# Designing a minibinder against a Bacteroidota PRD domain-containing protein

The target is a PRD domain-containing protein from Bacteroidota, or possibly one domain of it.

Target sequence: MKAVTVTTIKKELQHLEKEQLVELALRVTKYKIENKELMTYLLFEEHDEDHFIETIKAEMDDQFEDINTTSYHFIKKSVRKILRGVKKHVRYSKKIETEAALTIHFCRKLKEMDPSYRYNTVLTNMYDRQLGLAEKIIDKMHEDLQYDYKLEIEDFSLKR

Starting binder: MPEFSPEEYSLLFRLIRGPRSPGDERARTARRLFRAYVRARQEMLRSGSGDAIAVYEAAFEELRAFIRRVRREEDER

Structure prediction before any mutation:
């Protein structure tokens, strides 16, 4: 069976009653974990993007604190997983402000981590790529927003 | 779920988003309380248990009380 277009799906959904729409949404929600996570964002977070951003940053802080730091093998695996989570949340929101905020915070946490990211080539390359990405995203924003994000980057990037 | 007022949100996000000064105890406290609030909220949404709800409500009230205290202190200046 091949999927129909989104336009066709929309037309069919418009004929359903509220109770039918709820049941359909639950079926889609249960189909796989990413659907459940997207539904969570849409229902509980989308109305307050600032709250969503700060929530993910707080979770990221906990994730970095939980890293097994006994070897760079474990550190790399954990940091890659954290970055995948950042990219996933950016895909749910699709807002450039959210991408910048979460990417900048990831760079801050990676730079501030002990043992230093600089002793591992994979982590160093990851930091440089993500910081460069954040700076490119900021350049696309209105000047008022750029100032706040540039200050945040300077707060950690110029320190040892 | 309990809510912060727009003014409380504005102050909260100003405190947790500001430059990280080593001597800024208000910002450090706000970030600590916000992390606790986030953990409690997520557990409440995950489990729905009476215990998780109680923990969430306590974390929310502690954060809100702190924000209101900071606001009063700023108003007295």
């Amino acid at each position: 069976m091949k999927a129909v277009t989104v336009t066709t799906i929309k037309k069919e959904l418009q004929h359903l009653e509220k109770e039918q729409l709820v049941e359909l949404a639950l079926r889609v929600t249960k189909y796989k974990i990413e659907n459940k996570e997207l539904m969570t964002y849409l229902l509980f977070e989308e109305h307050d993007e600032d709250h969503f951003i700060e929530t993910i940053k707080a979770e990221m802080d906990d994730q970095f604190e939980d890293i097994n730091t006994t070897s760079y093998h474990f550190i790399k695996k954990s940091v890659r997983k954290i970055l995948r989570g950042v990219k996933k949340h950016v895909r749910y929101s699709k807002k450039i402000e959210t991408e910048a905020a979460l990417t900048i915070h990831f760079c801050r946490k990676l730079k501030e981590m002990d043992p230093s990211y600089r002793y591992n080539t994979v982590l160093t390359n990851m930091y440089d790529r993500q910081l460069g990405l954040a700076e490119k995203i900021i350049d696309k924003m209105h000047e008022d927003l750029q100032y706040d994000y540039k200050l945040e980057i300077e707060d950690f990037s110029l320190k040892r | 779920m309990p809510e912060f007022s727009p003014e409380e949100y504005s102050l909260l996000f100003r405190l947790i988003r500001g430059p990280r000064s080593p001597g800024d105890e208000r910002a450090r406290t706000a970030r600590r309380l916000f992390r606790a609030y986030v953990r409690a909220r997520q557990e409440m949404l995950r489990s729905g248990s009476g215990d998780a709800i109680a923990v969430y409500e306590a974390a929310f009230e502690e954060l809100r009380a702190f924000i209101r205290r900071v606001r009063r202190e700023e108003d007295e200046r």

All structures and binding effects described here are computed, not measured.

## R20->D

With R20->D, the candidate is expected to be a weaker binder than the starting design. The binder's R20 sits in a loop against the target's R108, so swapping it for an acid could in principle turn repulsion into attraction. Yet the candidate has no reliable binding pose, and the old contact doesn't explain why.

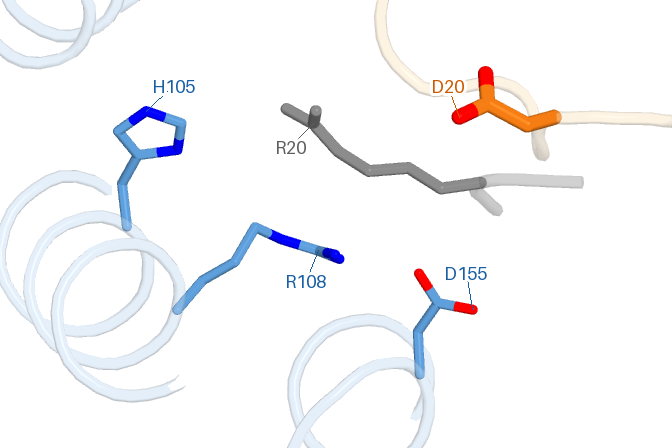
R20->D overlaid on the earlier pose, with the old side chain gray, the new one orange, and target H105, R108 and D155 blue. Here and below, any dashes link polar atoms that lie close in one sampled model; some don't hold up in repeat predictions, and the text doesn't count them.

## R41->Y

R41->Y is predicted to give a much weaker binder. On the binder's second helix, R41 forms a salt bridge with target E45 and rests against target H51. Tyrosine cannot supply that charge, which may be why no convincing complex emerges.

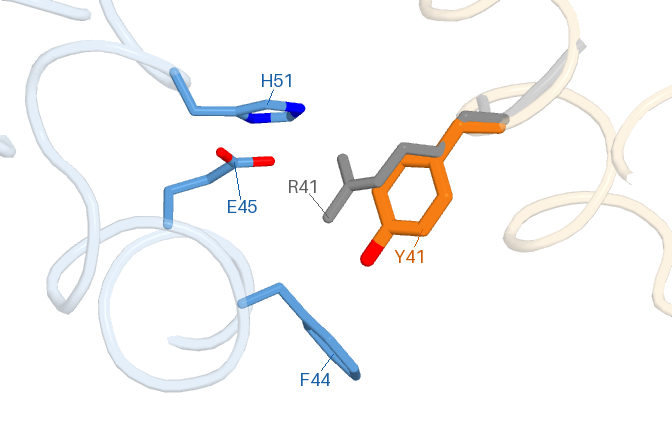
R41->Y overlaid on the earlier pose, near target F44, E45 and H51.

## Q42->E

The replacement Q42->E is expected to make a far weaker binder. Q42, also on helix 2, only grazes the target's T55 and E59. A glutamate would put a negative charge beside E59, and repulsion is a plausible reason the candidate cannot be placed with confidence.

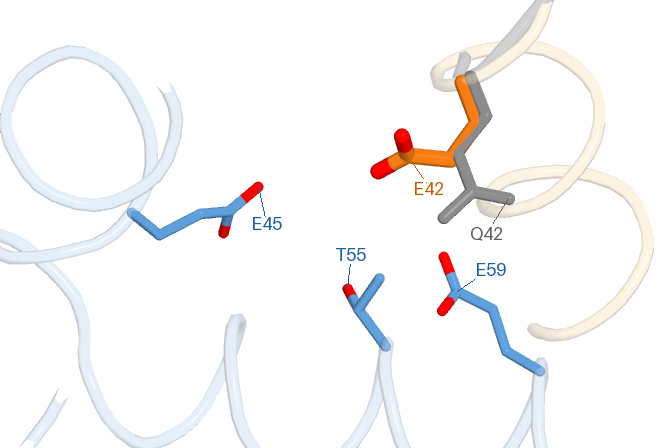
Q42->E overlaid on the earlier pose, near target E45, T55 and E59.

## I16->L/R17->L

A much weaker binder is expected from I16->L/R17->L. On helix 1, I16 just brushes target E54, while R17 lies against target D50 and E54 and forms salt bridges with both. With the leucines, the pose becomes uncertain. Losing the charge looks the likelier cause, though the replacements aren't tested separately.

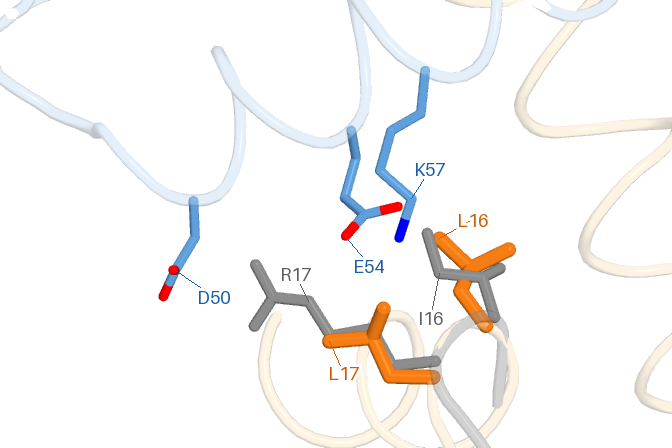
I16->L/R17->L overlaid on the earlier pose, near target D50, E54 and K57.

## Q42->R

The Q42->R candidate is expected to be a stronger binder and becomes the best design so far. Where glutamine hardly reached the target, arginine packs against its E59 and forms a salt bridge. Together with the glutamate result, this suggests that charge matters at position 42.

Elsewhere, binder Y9 now meets target H51, binder V38 reaches target E59, and binder R20 loses its like-charge contact with target R108.

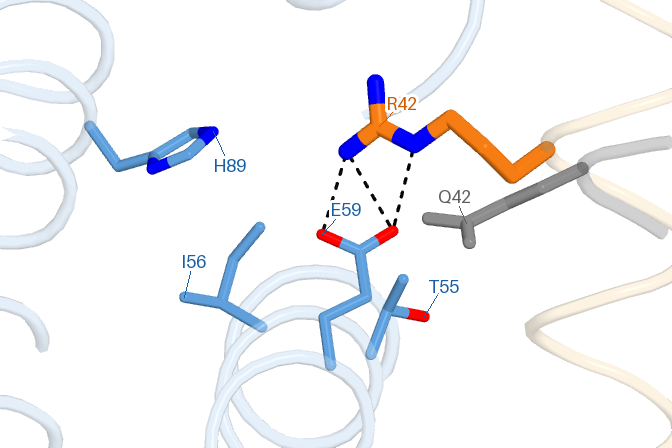
Q42->R with target T55, I56, E59 and H89.

## R35->K

Adding R35->K to the best design so far is predicted to weaken binding greatly. From helix 2, R35 lies along target A58 and D61 and forms salt bridges with D62 and E65. Lysine keeps the charge but yields no dependable pose. Arginine's longer reach and broad guanidinium group may be needed to span both acids.

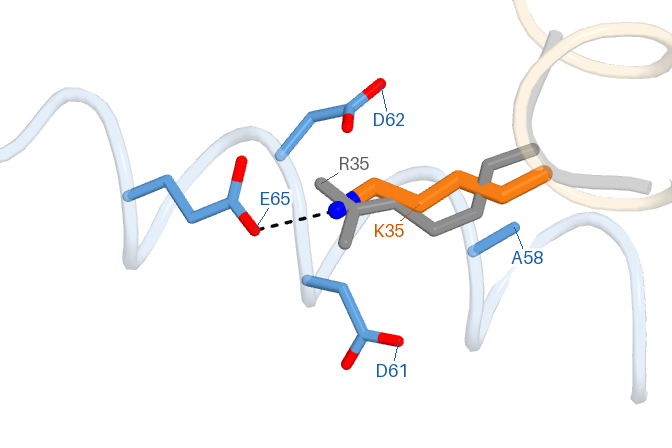
R35->K with target A58, D61, D62 and E65.

## F13->Y

With F13->Y, the design is expected to be a far weaker binder. F13, on helix 1, nestles against the target's D50, H51 and E54. Tyrosine adds only a hydroxyl, yet the binding mode is left unresolved. The extra polar bulk may fit poorly there.

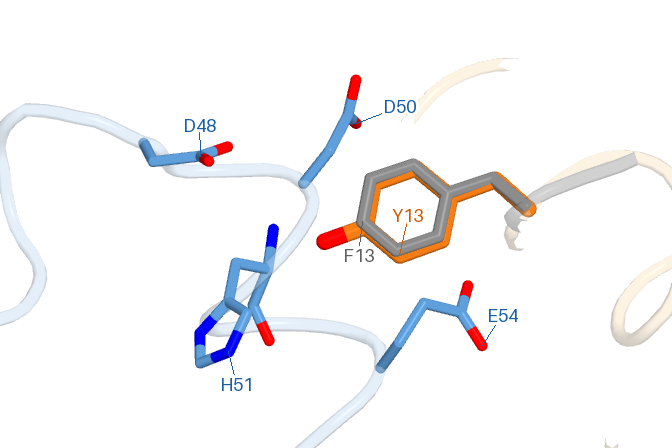
F13->Y overlaid on the earlier pose, near target D48, D50, H51 and E54.

## E3->R

E3->R is expected to give a stronger binder and is carried forward. In the binder's N-terminal loop, E3 only skims target H47, and the arginine makes no lasting target contact, so contacts don't account for the gain. A more positive binder may simply suit this acidic surface.

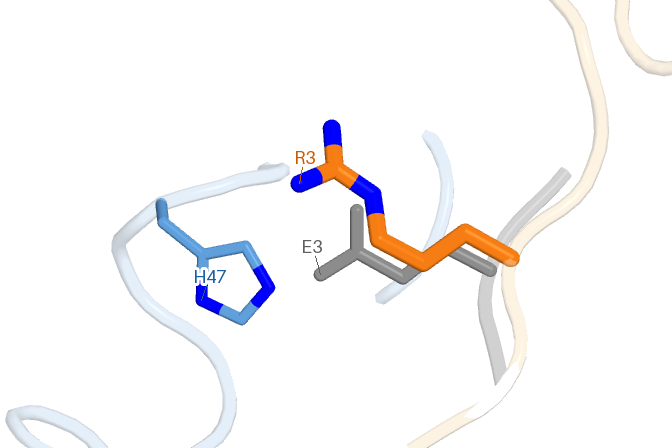
E3->R with target H47.

## F13->S/R41->L

The pair F13->S/R41->L is predicted to make a much weaker binder. Beforehand, F13 covers target D50, H51 and E54, while R41 pairs with target E45, touches H51 and hydrogen-bonds to the F44 backbone.

The candidate is modelled at another site, with S13 hydrogen-bonding to target Y147 and L41 against target H142, D144 and L145. Removing the ring and the charge together probably costs the binder its original site.

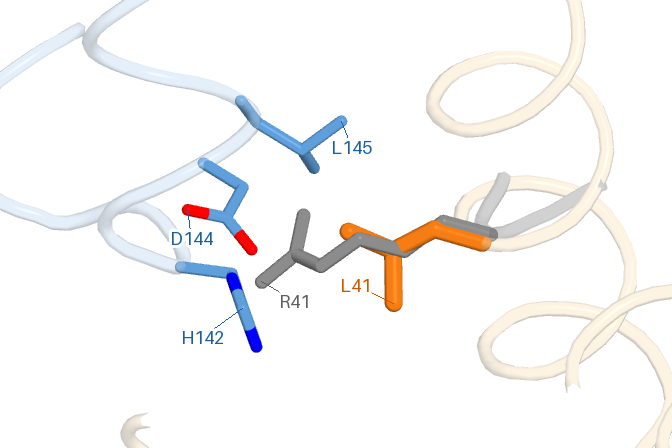
R41->L near target H142, D144 and L145, with the old binder overlaid on the new pose.

## I16->H/R17->Q

I16->H/R17->Q is expected to yield a weaker binder. Both original side chains pack against target E54. Histidine scarcely reaches it, and glutamine stays in contact but trades the salt bridge for a hydrogen bond. Binder R3 gains a contact with target H47, apparently too little to offset the looser hold on E54.

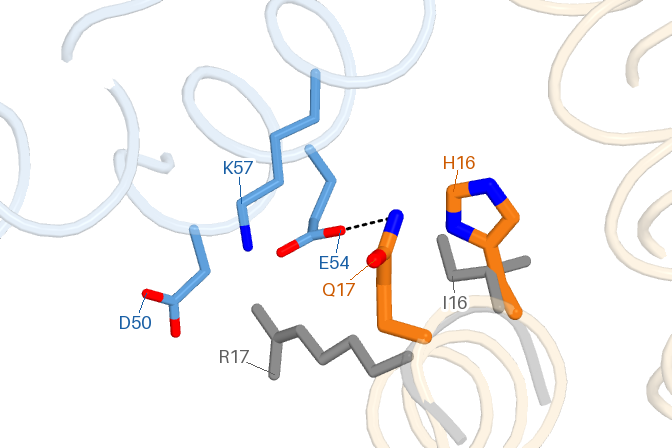
I16->H/R17->Q with target D50, E54 and K57.

## R35->S

The prediction for R35->S is a far weaker binder, with no trustworthy pose. Serine is short and neutral, so it cannot reproduce the salt bridges to target D62 and E65. As with lysine, the result points to a need for arginine itself.

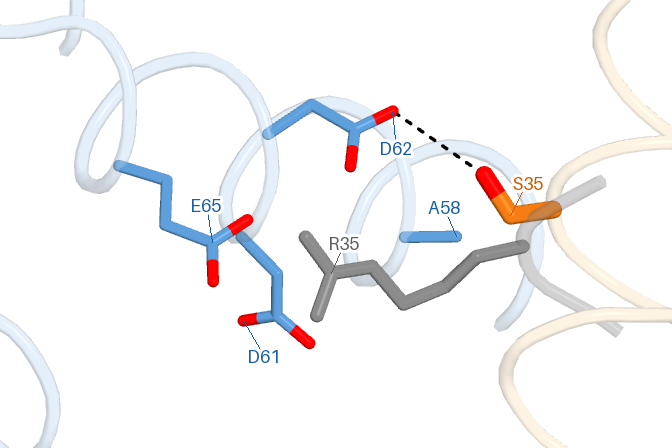
R35->S with target A58, D61, D62 and E65.

## R17->H/F34->A

The R17->H/F34->A candidate is expected to be a much weaker binder, and its placement is uncertain. Histidine is mostly neutral and unlikely to keep R17's salt bridge with target E54. Alanine removes the helix 2 ring that covers target E54, T55 and A58. Either loss could be responsible.

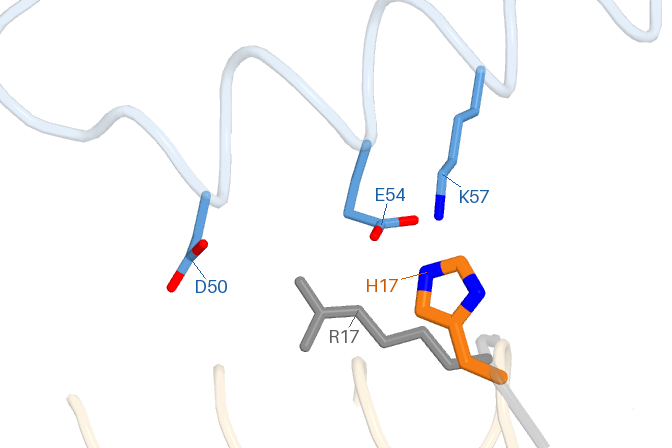
R17->H overlaid on the earlier pose, near target D50, E54 and K57.

## F34->Y/V38->S

F34->Y/V38->S is predicted to bind far more weakly. Between them, binder F34 and V38 form a nonpolar patch over target E54, T55, A58 and E59. Tyrosine still touches E54 and hydrogen-bonds to target T55 and the H51 backbone, while serine hydrogen-bonds to the T55 backbone.

These bonds seem a poor exchange for the lost packing, perhaps because polar groups must give up water to form them.

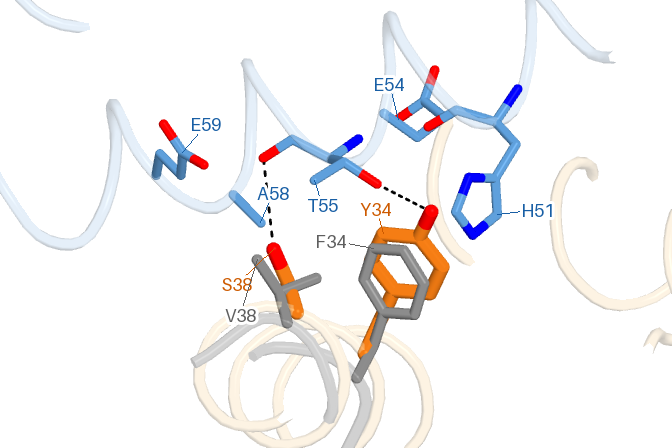
F34->Y/V38->S with target H51, E54, T55, A58 and E59.

## F34->R/R35->K

With F34->R/R35->K, a much weaker binder is expected, and no clear pose is found. A flexible, charged side chain replaces the ring over target T55 and A58, and lysine replaces the arginine bridging target D62 and E65. R35->K is already very damaging alone, so this says little about position 34.

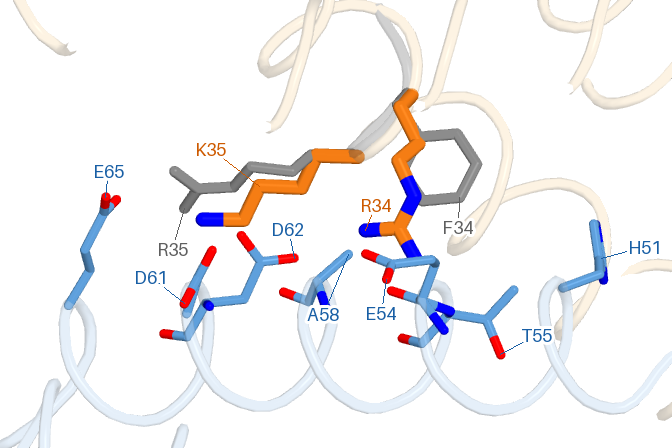
F34->R/R35->K overlaid on the earlier pose, near target E54, T55, A58, D62 and E65.

## Y9->F/I16->M

Y9->F/I16->M is expected to bind about as well as the best design so far and is not kept. On helix 1, Y9 hydrogen-bonds to target D48 and touches H51, while I16 meets target E54. The candidate adopts a different pose, with F9 against target Y147 and L151 and M16 against target L158. The tie therefore doesn't show that these replacements are harmless at the original site.

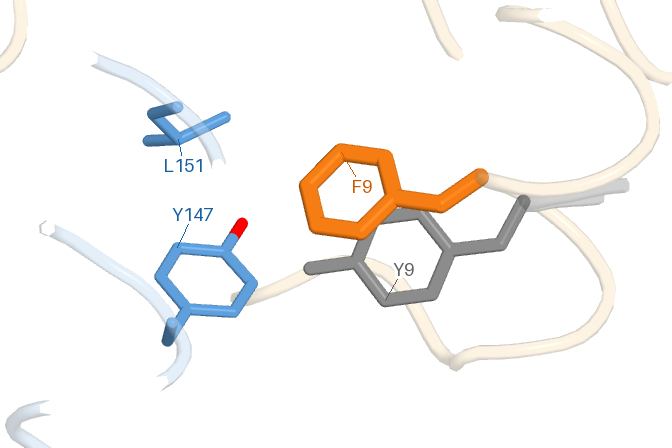
Y9->F near target Y147 and L151, with the old binder overlaid on the new pose.

## R17->K/F34->L

Combining R17->K/F34->L is predicted to give a far weaker binder. Charge and nonpolar character are both preserved, yet the pose is unreliable. Shape may matter for R17's salt bridge to target E54, for F34's fit over target T55 and A58, or for both.

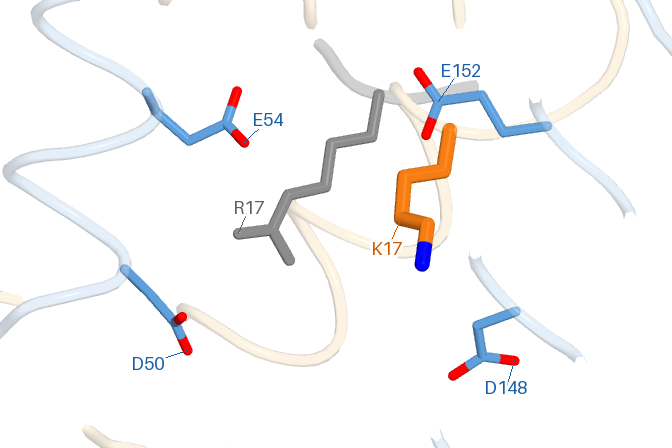
R17->K with target D50, E54, D148 and E152.

## F13->L/E61->R

The F13->L/E61->R candidate is expected to be a stronger binder, and both replacements are kept. Where phenylalanine touched target D50, H51 and E54, leucine touches only D50, and binder Y9 gains a hydrogen bond to the target's H51 backbone. Position 61, on the binder's third helix, has no persistent target contact before or after.

A smaller nonpolar side chain may let helix 1 settle better, or the added positive charge may help from a distance. The two effects cannot be separated here.

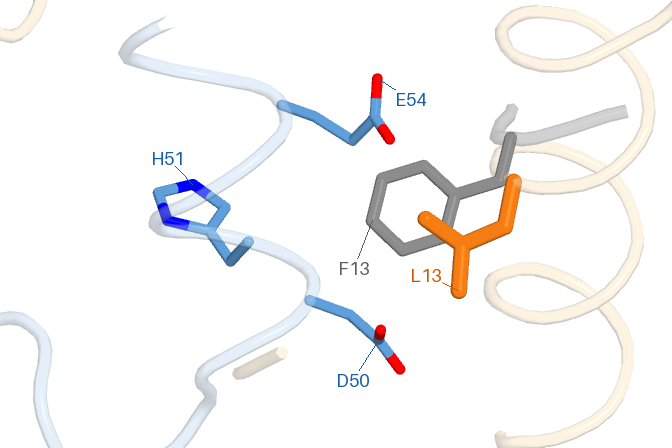
F13->L with target D50, H51 and E54.

## Y9->S/L45->F

Y9->S/L45->F is predicted to strengthen binding and becomes the best design so far. Serine keeps a hydrogen bond to target D48 but gives up tyrosine's packing there and its bond to the H51 backbone. On helix 2, L45 touches target F44, and the larger phenylalanine reaches T40 as well.

The binder's N-terminus also engages: M1 meets target F44, and R3 rests on target H47 and hydrogen-bonds to the L43 backbone. Meanwhile, binder R35 and R41 lose their packing against target A58 and H51, respectively. Broader coverage around target F44 may explain the gain, but neither replacement can be credited alone.

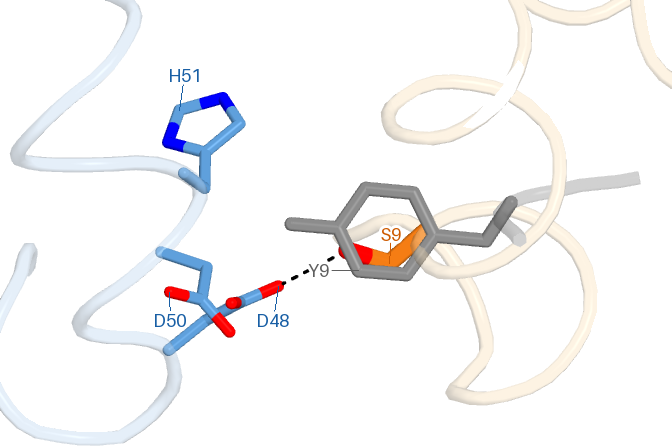
Y9->S with target D48, D50 and H51.

## R3->Y/F4->E

R3->Y/F4->E is expected to make a much weaker binder. The binder's loop loses R3's contacts with target L43 and H47 and F4's packing against target H51, and neither new residue holds onto the target. Binder M1 also leaves target F44. The loop appears to disengage, perhaps partly because it is now more negative.

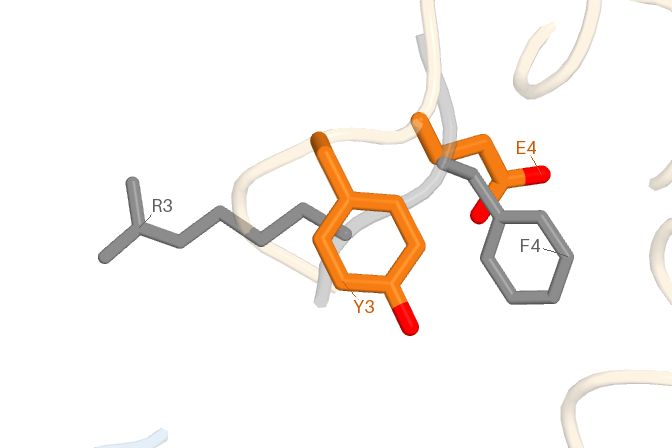
R3->Y/F4->E with the old binder overlaid on the new pose and no target residue close enough to draw.

## What this target wants from a binder

The best design overall carries E3->R/Y9->S/F13->L/Q42->R/L45->F/E61->R. It is expected to be a far stronger binder than the starting design, and its interface is predicted with confidence.

Final binder: MPRFSPEESSLLLRLIRGPRSPGDERARTARRLFRAYVRARREMFRSGSGDAIAVYEAAFRELRAFIRRVRREEDER

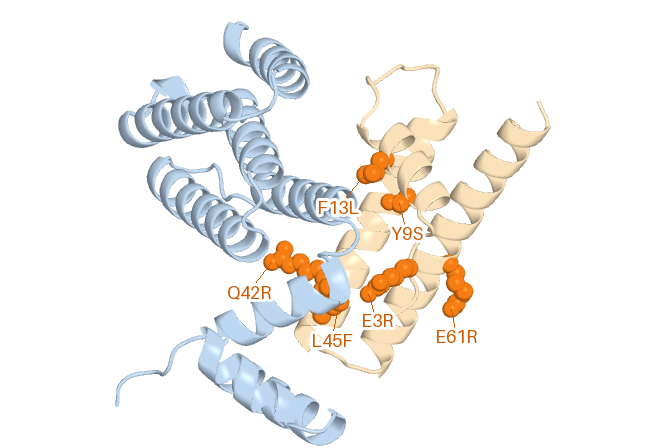
The final complex, with the target pale blue, the binder pale orange, and side chains that differ from the start as orange spheres.

The predictions favor arginines facing the target's acids: binder R17 at D50 and E54, R35 at D62 and E65, R39 at D62, and R41 at E45. Binder R42 lies against target E59, though without a salt bridge in the final model.

They also favor nonpolar packing among those charges, with binder F34 and V38 over target T55 and A58, L13 and I16 by target E54, and F45 against target T40 and F44. Binder F4 and Y37 hold target H51, binder R3 ties the loop to target L43 and H47, and a small hydroxyl side chain at position 9 suffices to reach target D48.

The predictions argue against acids at binder positions 20 and 42, tyrosine at 13 or 41, and even the conservative lysine at 35. Paired replacements that remove R17, make the F34 and V38 patch polar, or strip R3 and F4 from the loop also fare poorly.